Biochemist: The target is the RlpA-like protein double-psi beta-barrel domain-containing protein from Sordariomycetes.

Target sequence: MTYYDLGLGSCGLDDSGKDDTDSIVALSHLQMGEQSNDNPFCGRTISIRMGDKMTEATVRDKCMGCATEDIDVSKAVFNDLVGSLDAGRVRVEWWFN

Starting minibinder: MELVEVSFDKAIRLLKQGVRVFITDGEGEPEVLNPGVPPIVSVEDLRQAYKNLRLYIDKEDEQ

Predicted complex (target, then binder):
């Protein structure tokens, strides 16, 4: 799990300025497939667990550089699980709800 | 590990049985799909999403 700066997502929604407030995830392009805003994964939720901590995020974006098992989240999600941004990358479990 | 390419319909059937399915766009090594995909997305929608992607299983899982 990594984090990124939110903007106009591939699902066709503008998430600019929501970095610290909204629970958003970008999934790998291999996981989501070819479509952009008509993508069937858009609006679905995932659960993310790190040790005893767990949170939820909404799929609103596609990560072109991610491996299939990698997720790229809003700073809000990363902070909720980790407590800071300093690690940059952490190992998590995640699954579709 | 040796991967064998399978059709979309075979890949989805095996995924629902708990078999690992791997995917690529043809430019990189096949990578494992998250196994929860079928319960969330309809098979028809998933077929369209993956129509130009290639699907594989471990040869040891092929019957």
């Amino acid at each position: 799990m990594t984090y990124y700066d939110l903007g106009l997502g591939s699902c066709g929604l503008d998430d600019s300025g929501k970095d610290d407030t909204d629970s958003i995830v970008a999934l790998s392009h291999l996981q989501m497939g070819e479509q952009s805003n008509d993508n069937p994964f858009c609006g679905r939720t995932i659960s993310i667990r790190m040790g005893d901590k767990m949170t939820e995020a909404t799929v609103r974006d596609k990560c072109m550089g991610c491996a299939t098992e990698d997720i790229d989240v809003s700073k809000a999600v990363f902070n909720d699980l980790v407590g800071s941004l300093d690690a940059g990358r952490v190992r998590v479990e995640w699954w579709f709800n | 590990m040796e991967l064998v390419e399978v059709s979309f319909d075979k890949a989805i059937r095996l995924l629902k049985q708990g078999v690992r399915v791997f995917i690529t766009d043809g430019e990189g090594e096949p990578e494992v799909l998250n196994p929860g995909v079928p319960p969330i997305v309809s098979v028809e929608d998933l077929r369209q999403a993956y129509k130009n992607l290639r699907l594989y299983i471990d040869k040891e899982d092929e019957q």

The structures and changes in binding discussed here are all predicted, not measured. What does the binder edit V37E do?

Structural biologist: Predicted affinity is far lower, so the starting design remains our reference. Binder Val37, in helix 2, rests against the target's Phe41 and Phe96. With glutamate there, the complex cannot be modelled reliably, probably because a charge is costly to bury against aromatic rings.

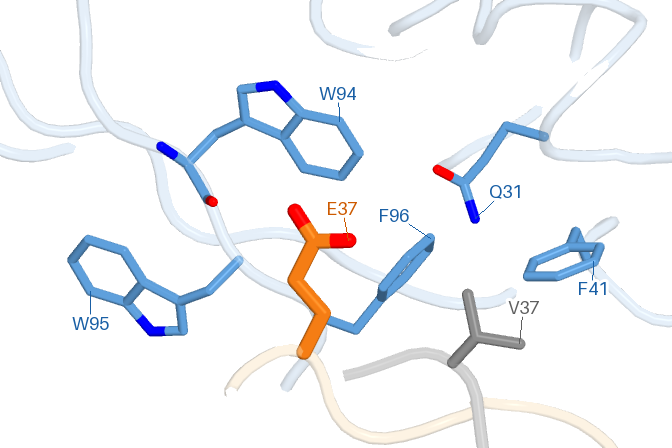
V37E laid onto the reference pose, with the old side chain gray, the new one orange, and target residues, including Phe41 and Phe96, blue. These views use one predicted model apiece and draw its polar contacts as dashes; some don't hold up in repeat predictions, and the text doesn't count them.

Biochemist: What about E31G+N34W?

Structural biologist: That mutant ranks far worse and has no dependable binding mode. In the reference, the binder's loop residue Glu31 hydrogen-bonds to the backbone of target Thr68, while binder Asn34 makes a backbone hydrogen bond to target Gln31 and lies against Trp94 and Phe96. Glycine removes a side chain and tryptophan adds bulk, so either could be responsible.

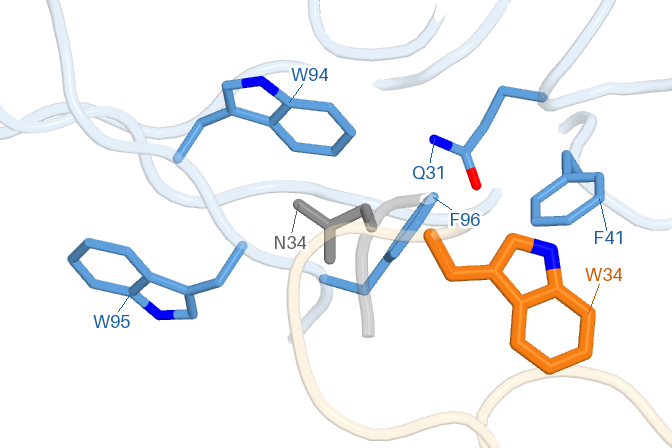
N34W beside target Gln31, Trp94 and Phe96.

Biochemist: And Q48V+A49F, in helix 3?

Structural biologist: The pair is expected to hurt badly. Binder Gln48 only grazes target Gln35, but binder Ala49 sits against target Pro40 and shares a main-chain hydrogen bond with Glu34. The mutant's placement is uncertain. Phenylalanine may not fit so close an approach, and valine may weaken the helix.

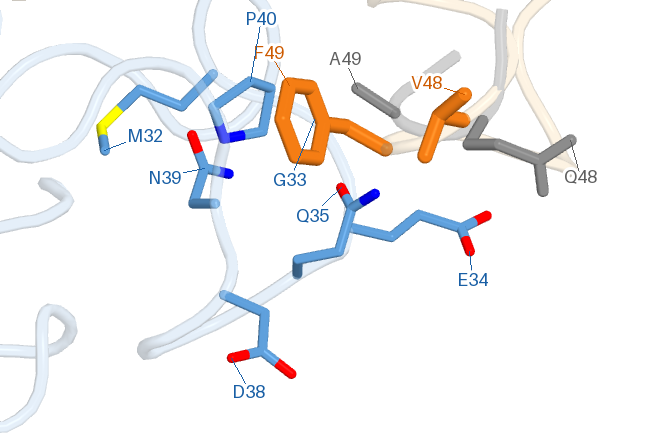
Q48V+A49F on the reference pose, near target Glu34, Gln35 and Pro40.

Biochemist: How does A49T+Y50T fare?

Structural biologist: Predicted binding is greatly reduced, and no convincing complex emerges. Binder Tyr50 normally lies along target Gln31 and Gly33, hydrogen-bonding to the Gln31 backbone. Threonine is probably too short to do that, although its branched side chain at position 49 could also contribute.

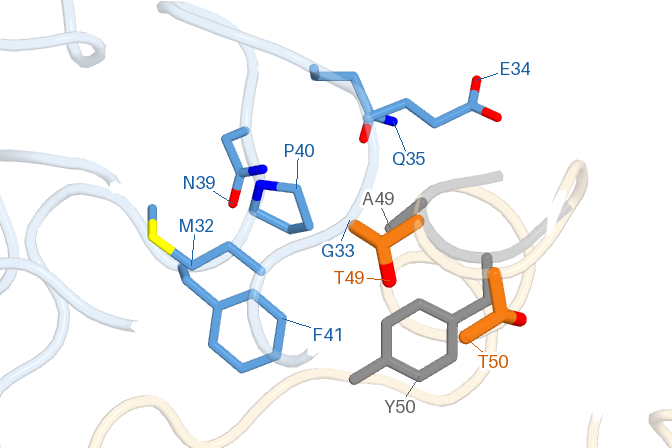
A49T+Y50T overlaid on the reference pose, with target Gly33, Glu34 and Pro40.

Biochemist: What happens with E31Y alone?

Structural biologist: It is predicted to be very harmful. Besides its hydrogen bond, binder Glu31 fits against the target loop at Ala67 and Thr68. Tyrosine leaves the binder without a well-defined position, which suggests that a bulky neutral ring cannot stand in for the flexible acidic side chain.

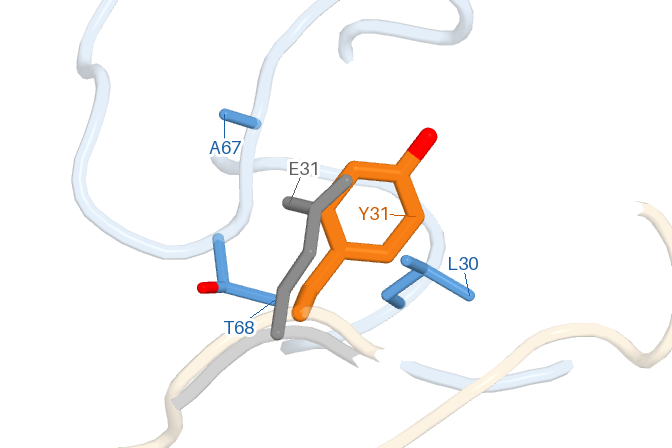
E31Y on the reference pose, beside target Leu30, Ala67 and Thr68.

Biochemist: And E31D+I40L?

Structural biologist: It ranks far worse, with no trustworthy docking. Aspartate keeps the charge but may fall short of the target's Thr68 backbone. Leucine reshapes binder Ile40, which contacts Arg44 and Phe96 on the target's strands and makes a backbone hydrogen bond to Arg44. The two effects cannot be separated.

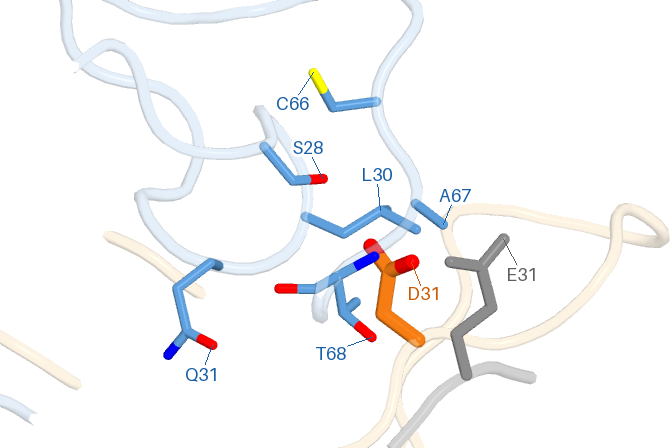
E31D placed on the reference pose, near target Leu30, Ala67 and Thr68.

Biochemist: What does Q48T do?

Structural biologist: Predicted affinity is much lower, and the binding mode becomes unclear. The glancing contact of binder Gln48 with target Gln35 doesn't explain that. Threonine, like the valine tried here, branches near the backbone and tends to suit helices poorly, so helix 3 itself may suffer.

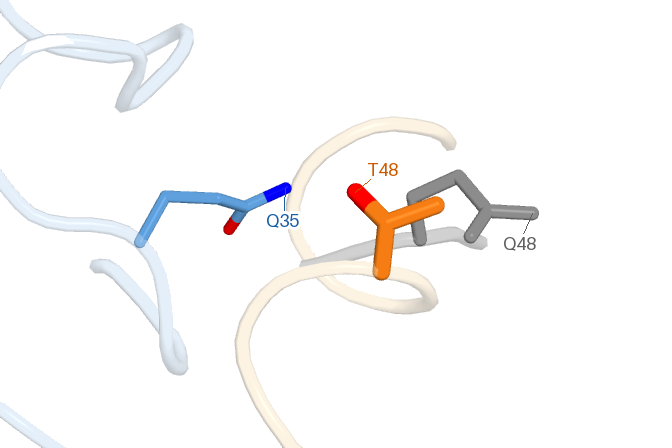
Q48T on the reference pose, with target Gln35.

Biochemist: How about E5Q+P38V?

Structural biologist: Predicted binding is improved, and this mutant becomes the reference. Neither position 5, in strand 1, nor position 38, in helix 2, touches the target consistently before or after. Elsewhere, binder Asp25 gains contact with target His29, while binder Leu33 and Asn34 lose their packing against target Gln31 and Trp94, respectively. The binder may settle differently, but the contacts give no clear cause.

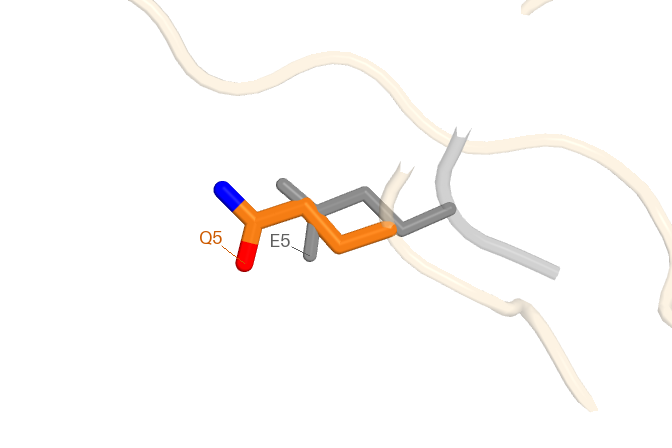
E5Q, with no target residue near enough to draw.

Biochemist: On that background, what does I23W+N52L do?

Structural biologist: It is expected to hurt severely, and the model cannot settle on a complex. Binder Ile23, in strand 2, makes a hydrophobic contact with target Leu30, where tryptophan may be too large. Binder Asn52, in a loop, hydrogen-bonds to target Glu34, which a leucine side chain cannot do. Either edit could account for the result.

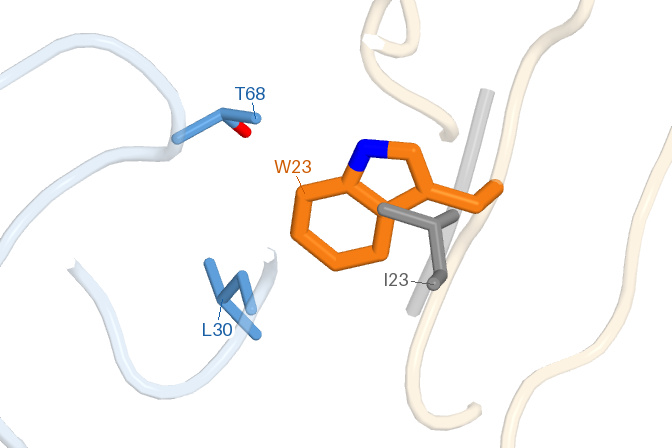
I23W next to target Leu30 and Thr68.

Biochemist: And I40T+L53Y?

Structural biologist: This mutant ranks better, so both edits join the reference. Binder Thr40 keeps what isoleucine has in the preceding reference: contacts with target Phe41, Arg44 and Phe96, and the backbone hydrogen bond to Arg44. In the binder's loop, Leu53 merely brushes target Leu30 and Gly33, whereas Tyr53 lies against them and hydrogen-bonds to the His29 backbone. Binder Glu31 and Leu33 also pick up target Leu30 and Gln31, respectively. Tyrosine's reach and hydroxyl offer a plausible explanation, but neither edit is tested alone.

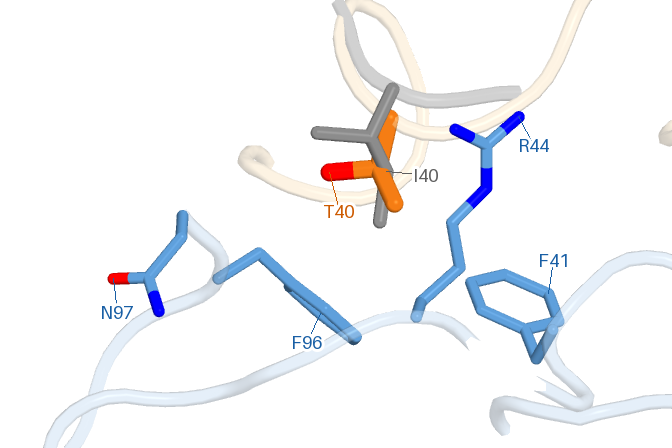
I40T among target Phe41, Arg44 and Phe96.

Biochemist: What is the effect of Y50K?

Structural biologist: Predicted binding is sharply reduced, with no reliable arrangement of the two chains. Lysine is long, but it is charged and lacks a flat ring. Along with the earlier threonine mutant, this suggests that the surface at target Gln31 and Gly33 favors tyrosine's shape and hydrogen bonding.

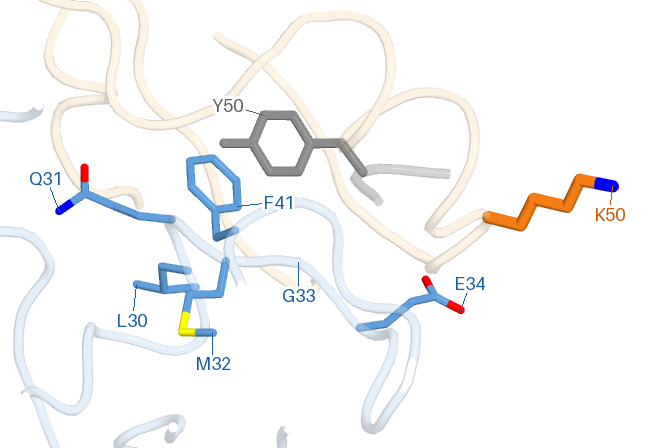
Y50K laid onto the reference pose, near target Gln31, Met32 and Gly33.

Biochemist: What about P39K?

Structural biologist: It is predicted to be helpful and is carried into the reference. Neither proline nor lysine at this helix 2 position has a lasting contact with the target. Binder Asn52 stops packing against target Glu34 but keeps its hydrogen bond. That doesn't explain the gain, which might come from altered backbone flexibility or surface charge.

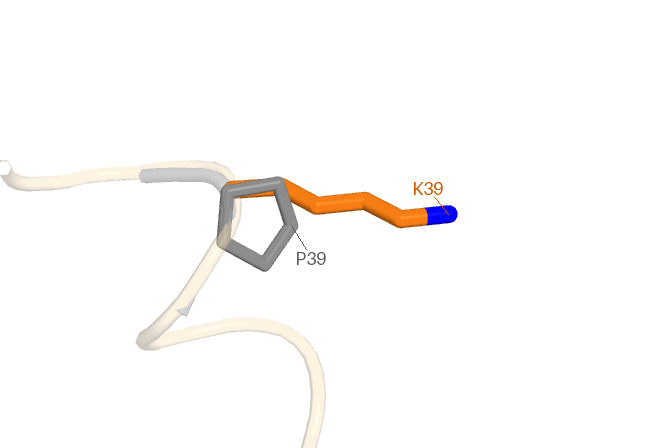
P39K, with no target residue within drawing range.

Biochemist: How does T40M+Y53V compare?

Structural biologist: Its predicted affinity is far lower. Binder Met40 still meets target Phe41, Arg44 and Phe96 and also reaches Asn97, but the backbone hydrogen bond to Arg44 is gone. Binder Val53 loses tyrosine's hold on target His29, Leu30 and Gly33, and binder Asp25 also parts from His29. Methionine's extra reach apparently cannot offset these losses, though each edit's share is unknown.

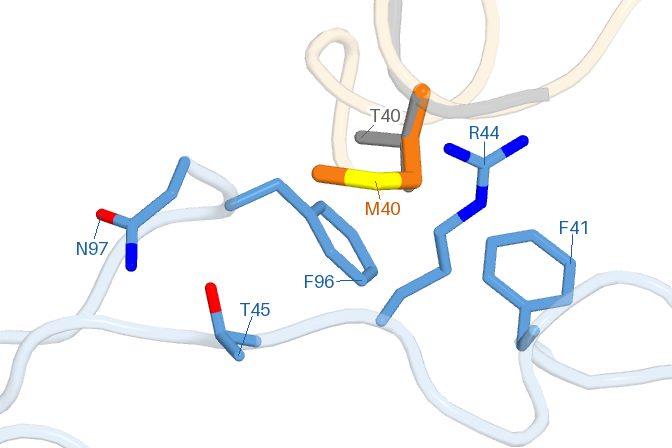
T40M with target Phe41, Arg44, Phe96 and Asn97.

Biochemist: And E31L+L33N?

Structural biologist: That ranks much worse, and the binder cannot be placed with confidence. Leucine has no polar group to replace binder Glu31's hydrogen bond to target Thr68. Binder Leu33 only skims target Leu30 and Gln31, but asparagine there could still disturb the loop.

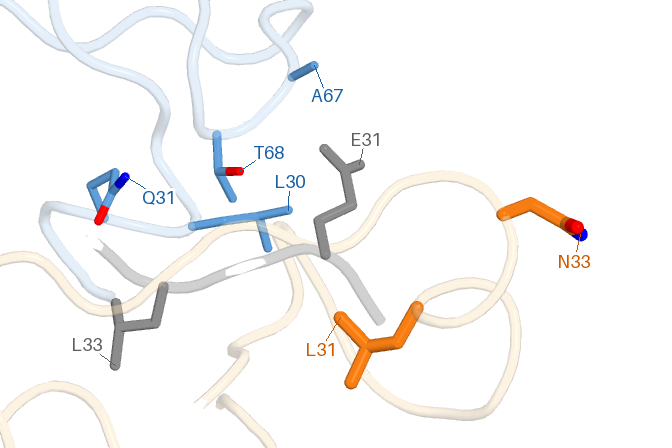
E31L+L33N on the reference pose, beside target Leu30, Gln31 and Thr68.

Biochemist: What does E31V+V37L give?

Structural biologist: A large reduction in predicted binding. Binder Val31 still touches target Thr68 but loses the hydrogen bond and the contacts with Leu30 and Ala67. Binder Val32 also loses its backbone hydrogen bond to Thr68, and binder Ile23 comes away from Leu30. Binder Leu37 stays against target Phe41 and Phe96. The losses point toward position 31, though the larger leucine could also shift the binder.

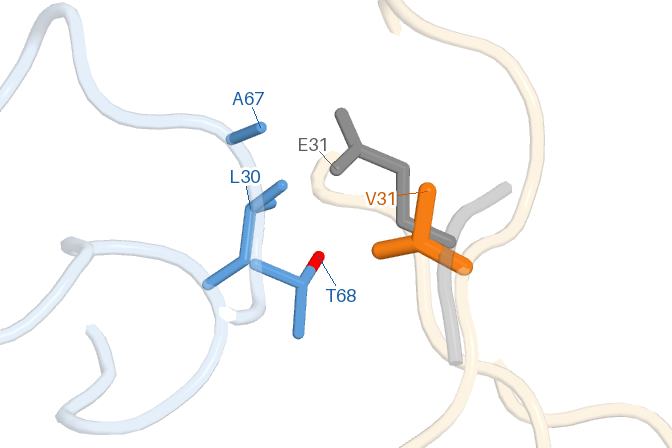
E31V near target Leu30, Ala67 and Thr68.

Biochemist: How about Y50F+Y53F?

Structural biologist: It is predicted to be very harmful, leaving no well-supported complex. Both rings remain, but without the hydroxyls that let binder Tyr50 and Tyr53 bond to the backbones of target Gln31 and His29. I infer that at least one of those hydroxyls matters a great deal.

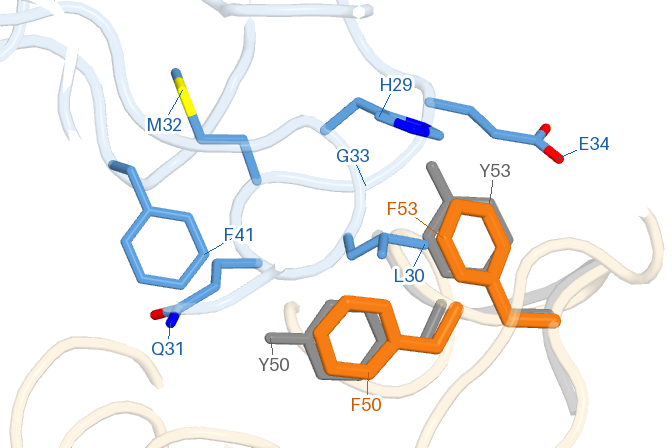
Y50F+Y53F alongside target His29, Leu30, Gln31 and Gly33.

Biochemist: And L46D+K51Q?

Structural biologist: That is expected to hurt greatly, and the docking is again uncertain. Binder Leu46, in helix 3, leans on target Phe41, an unfavorable neighbor for a charged aspartate. Binder Lys51 has only a faint contact with target Glu34, but glutamine could remove some electrostatic attraction, so both edits may contribute.

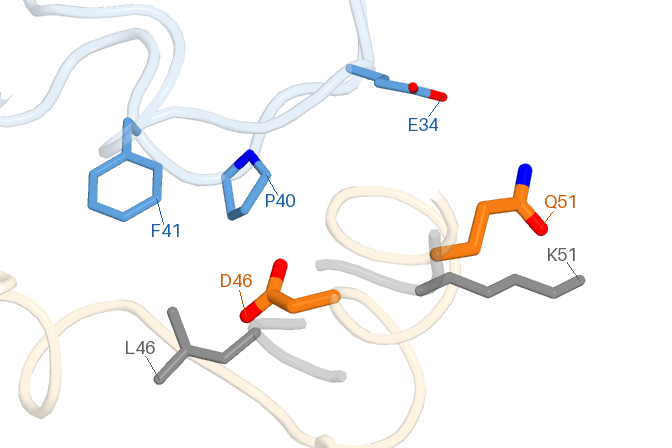
L46D+K51Q with target Glu34, Pro40 and Phe41.

Biochemist: Which design comes out best overall?

Structural biologist: The one carrying E5Q+P38V+P39K+I40T+L53Y. It ranks far better than the start, and its interface is predicted with confidence.

Final sequence: MELVQVSFDKAIRLLKQGVRVFITDGEGEPEVLNPGVVKTVSVEDLRQAYKNYRLYIDKEDEQ

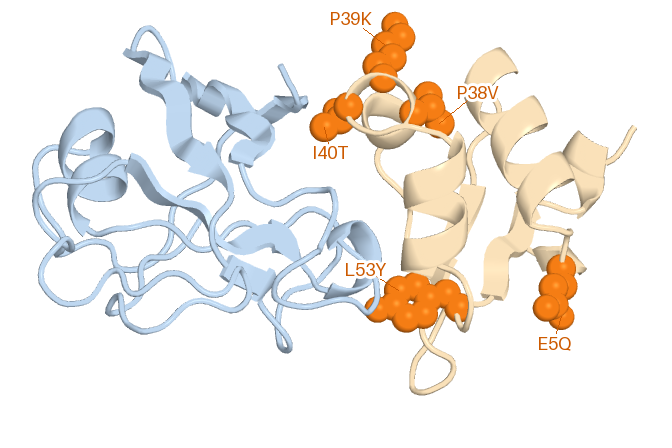
The whole final complex, with the target pale blue, the binder pale orange, and side chains that differ from the start as orange spheres.

Biochemist: So what does this target want from a binder?

Structural biologist: The predictions favor nonpolar side chains over the target's Pro40, Phe41 and Phe96, supplied by binder Val37, Val41 and Leu46. Beside them, threonine or isoleucine at binder position 40 preserves the backbone hydrogen bond to target Arg44, and binder Ile23 covers target Leu30.

They also favor hydrogen bonds to the target's exposed backbone: binder Glu31 to Thr68, Tyr50 to Gln31, and Tyr53 to His29. Keep glutamate at 31, since every mutant replacing it ranks far worse, and keep both tyrosines. The main chain of binder Val32, Asn34 and Ala49 adds further hydrogen bonds, and binder Asn52 gives target Glu34 a polar partner.

The predictions argue against acidic residues facing the target's phenylalanines and against threonine at binder position 48. Bulky aromatics at 23, 34 and 49 also look unfavorable, though that evidence comes only from paired edits. Positions with no steady target contact, such as 5, 38 and 39, leave room for change.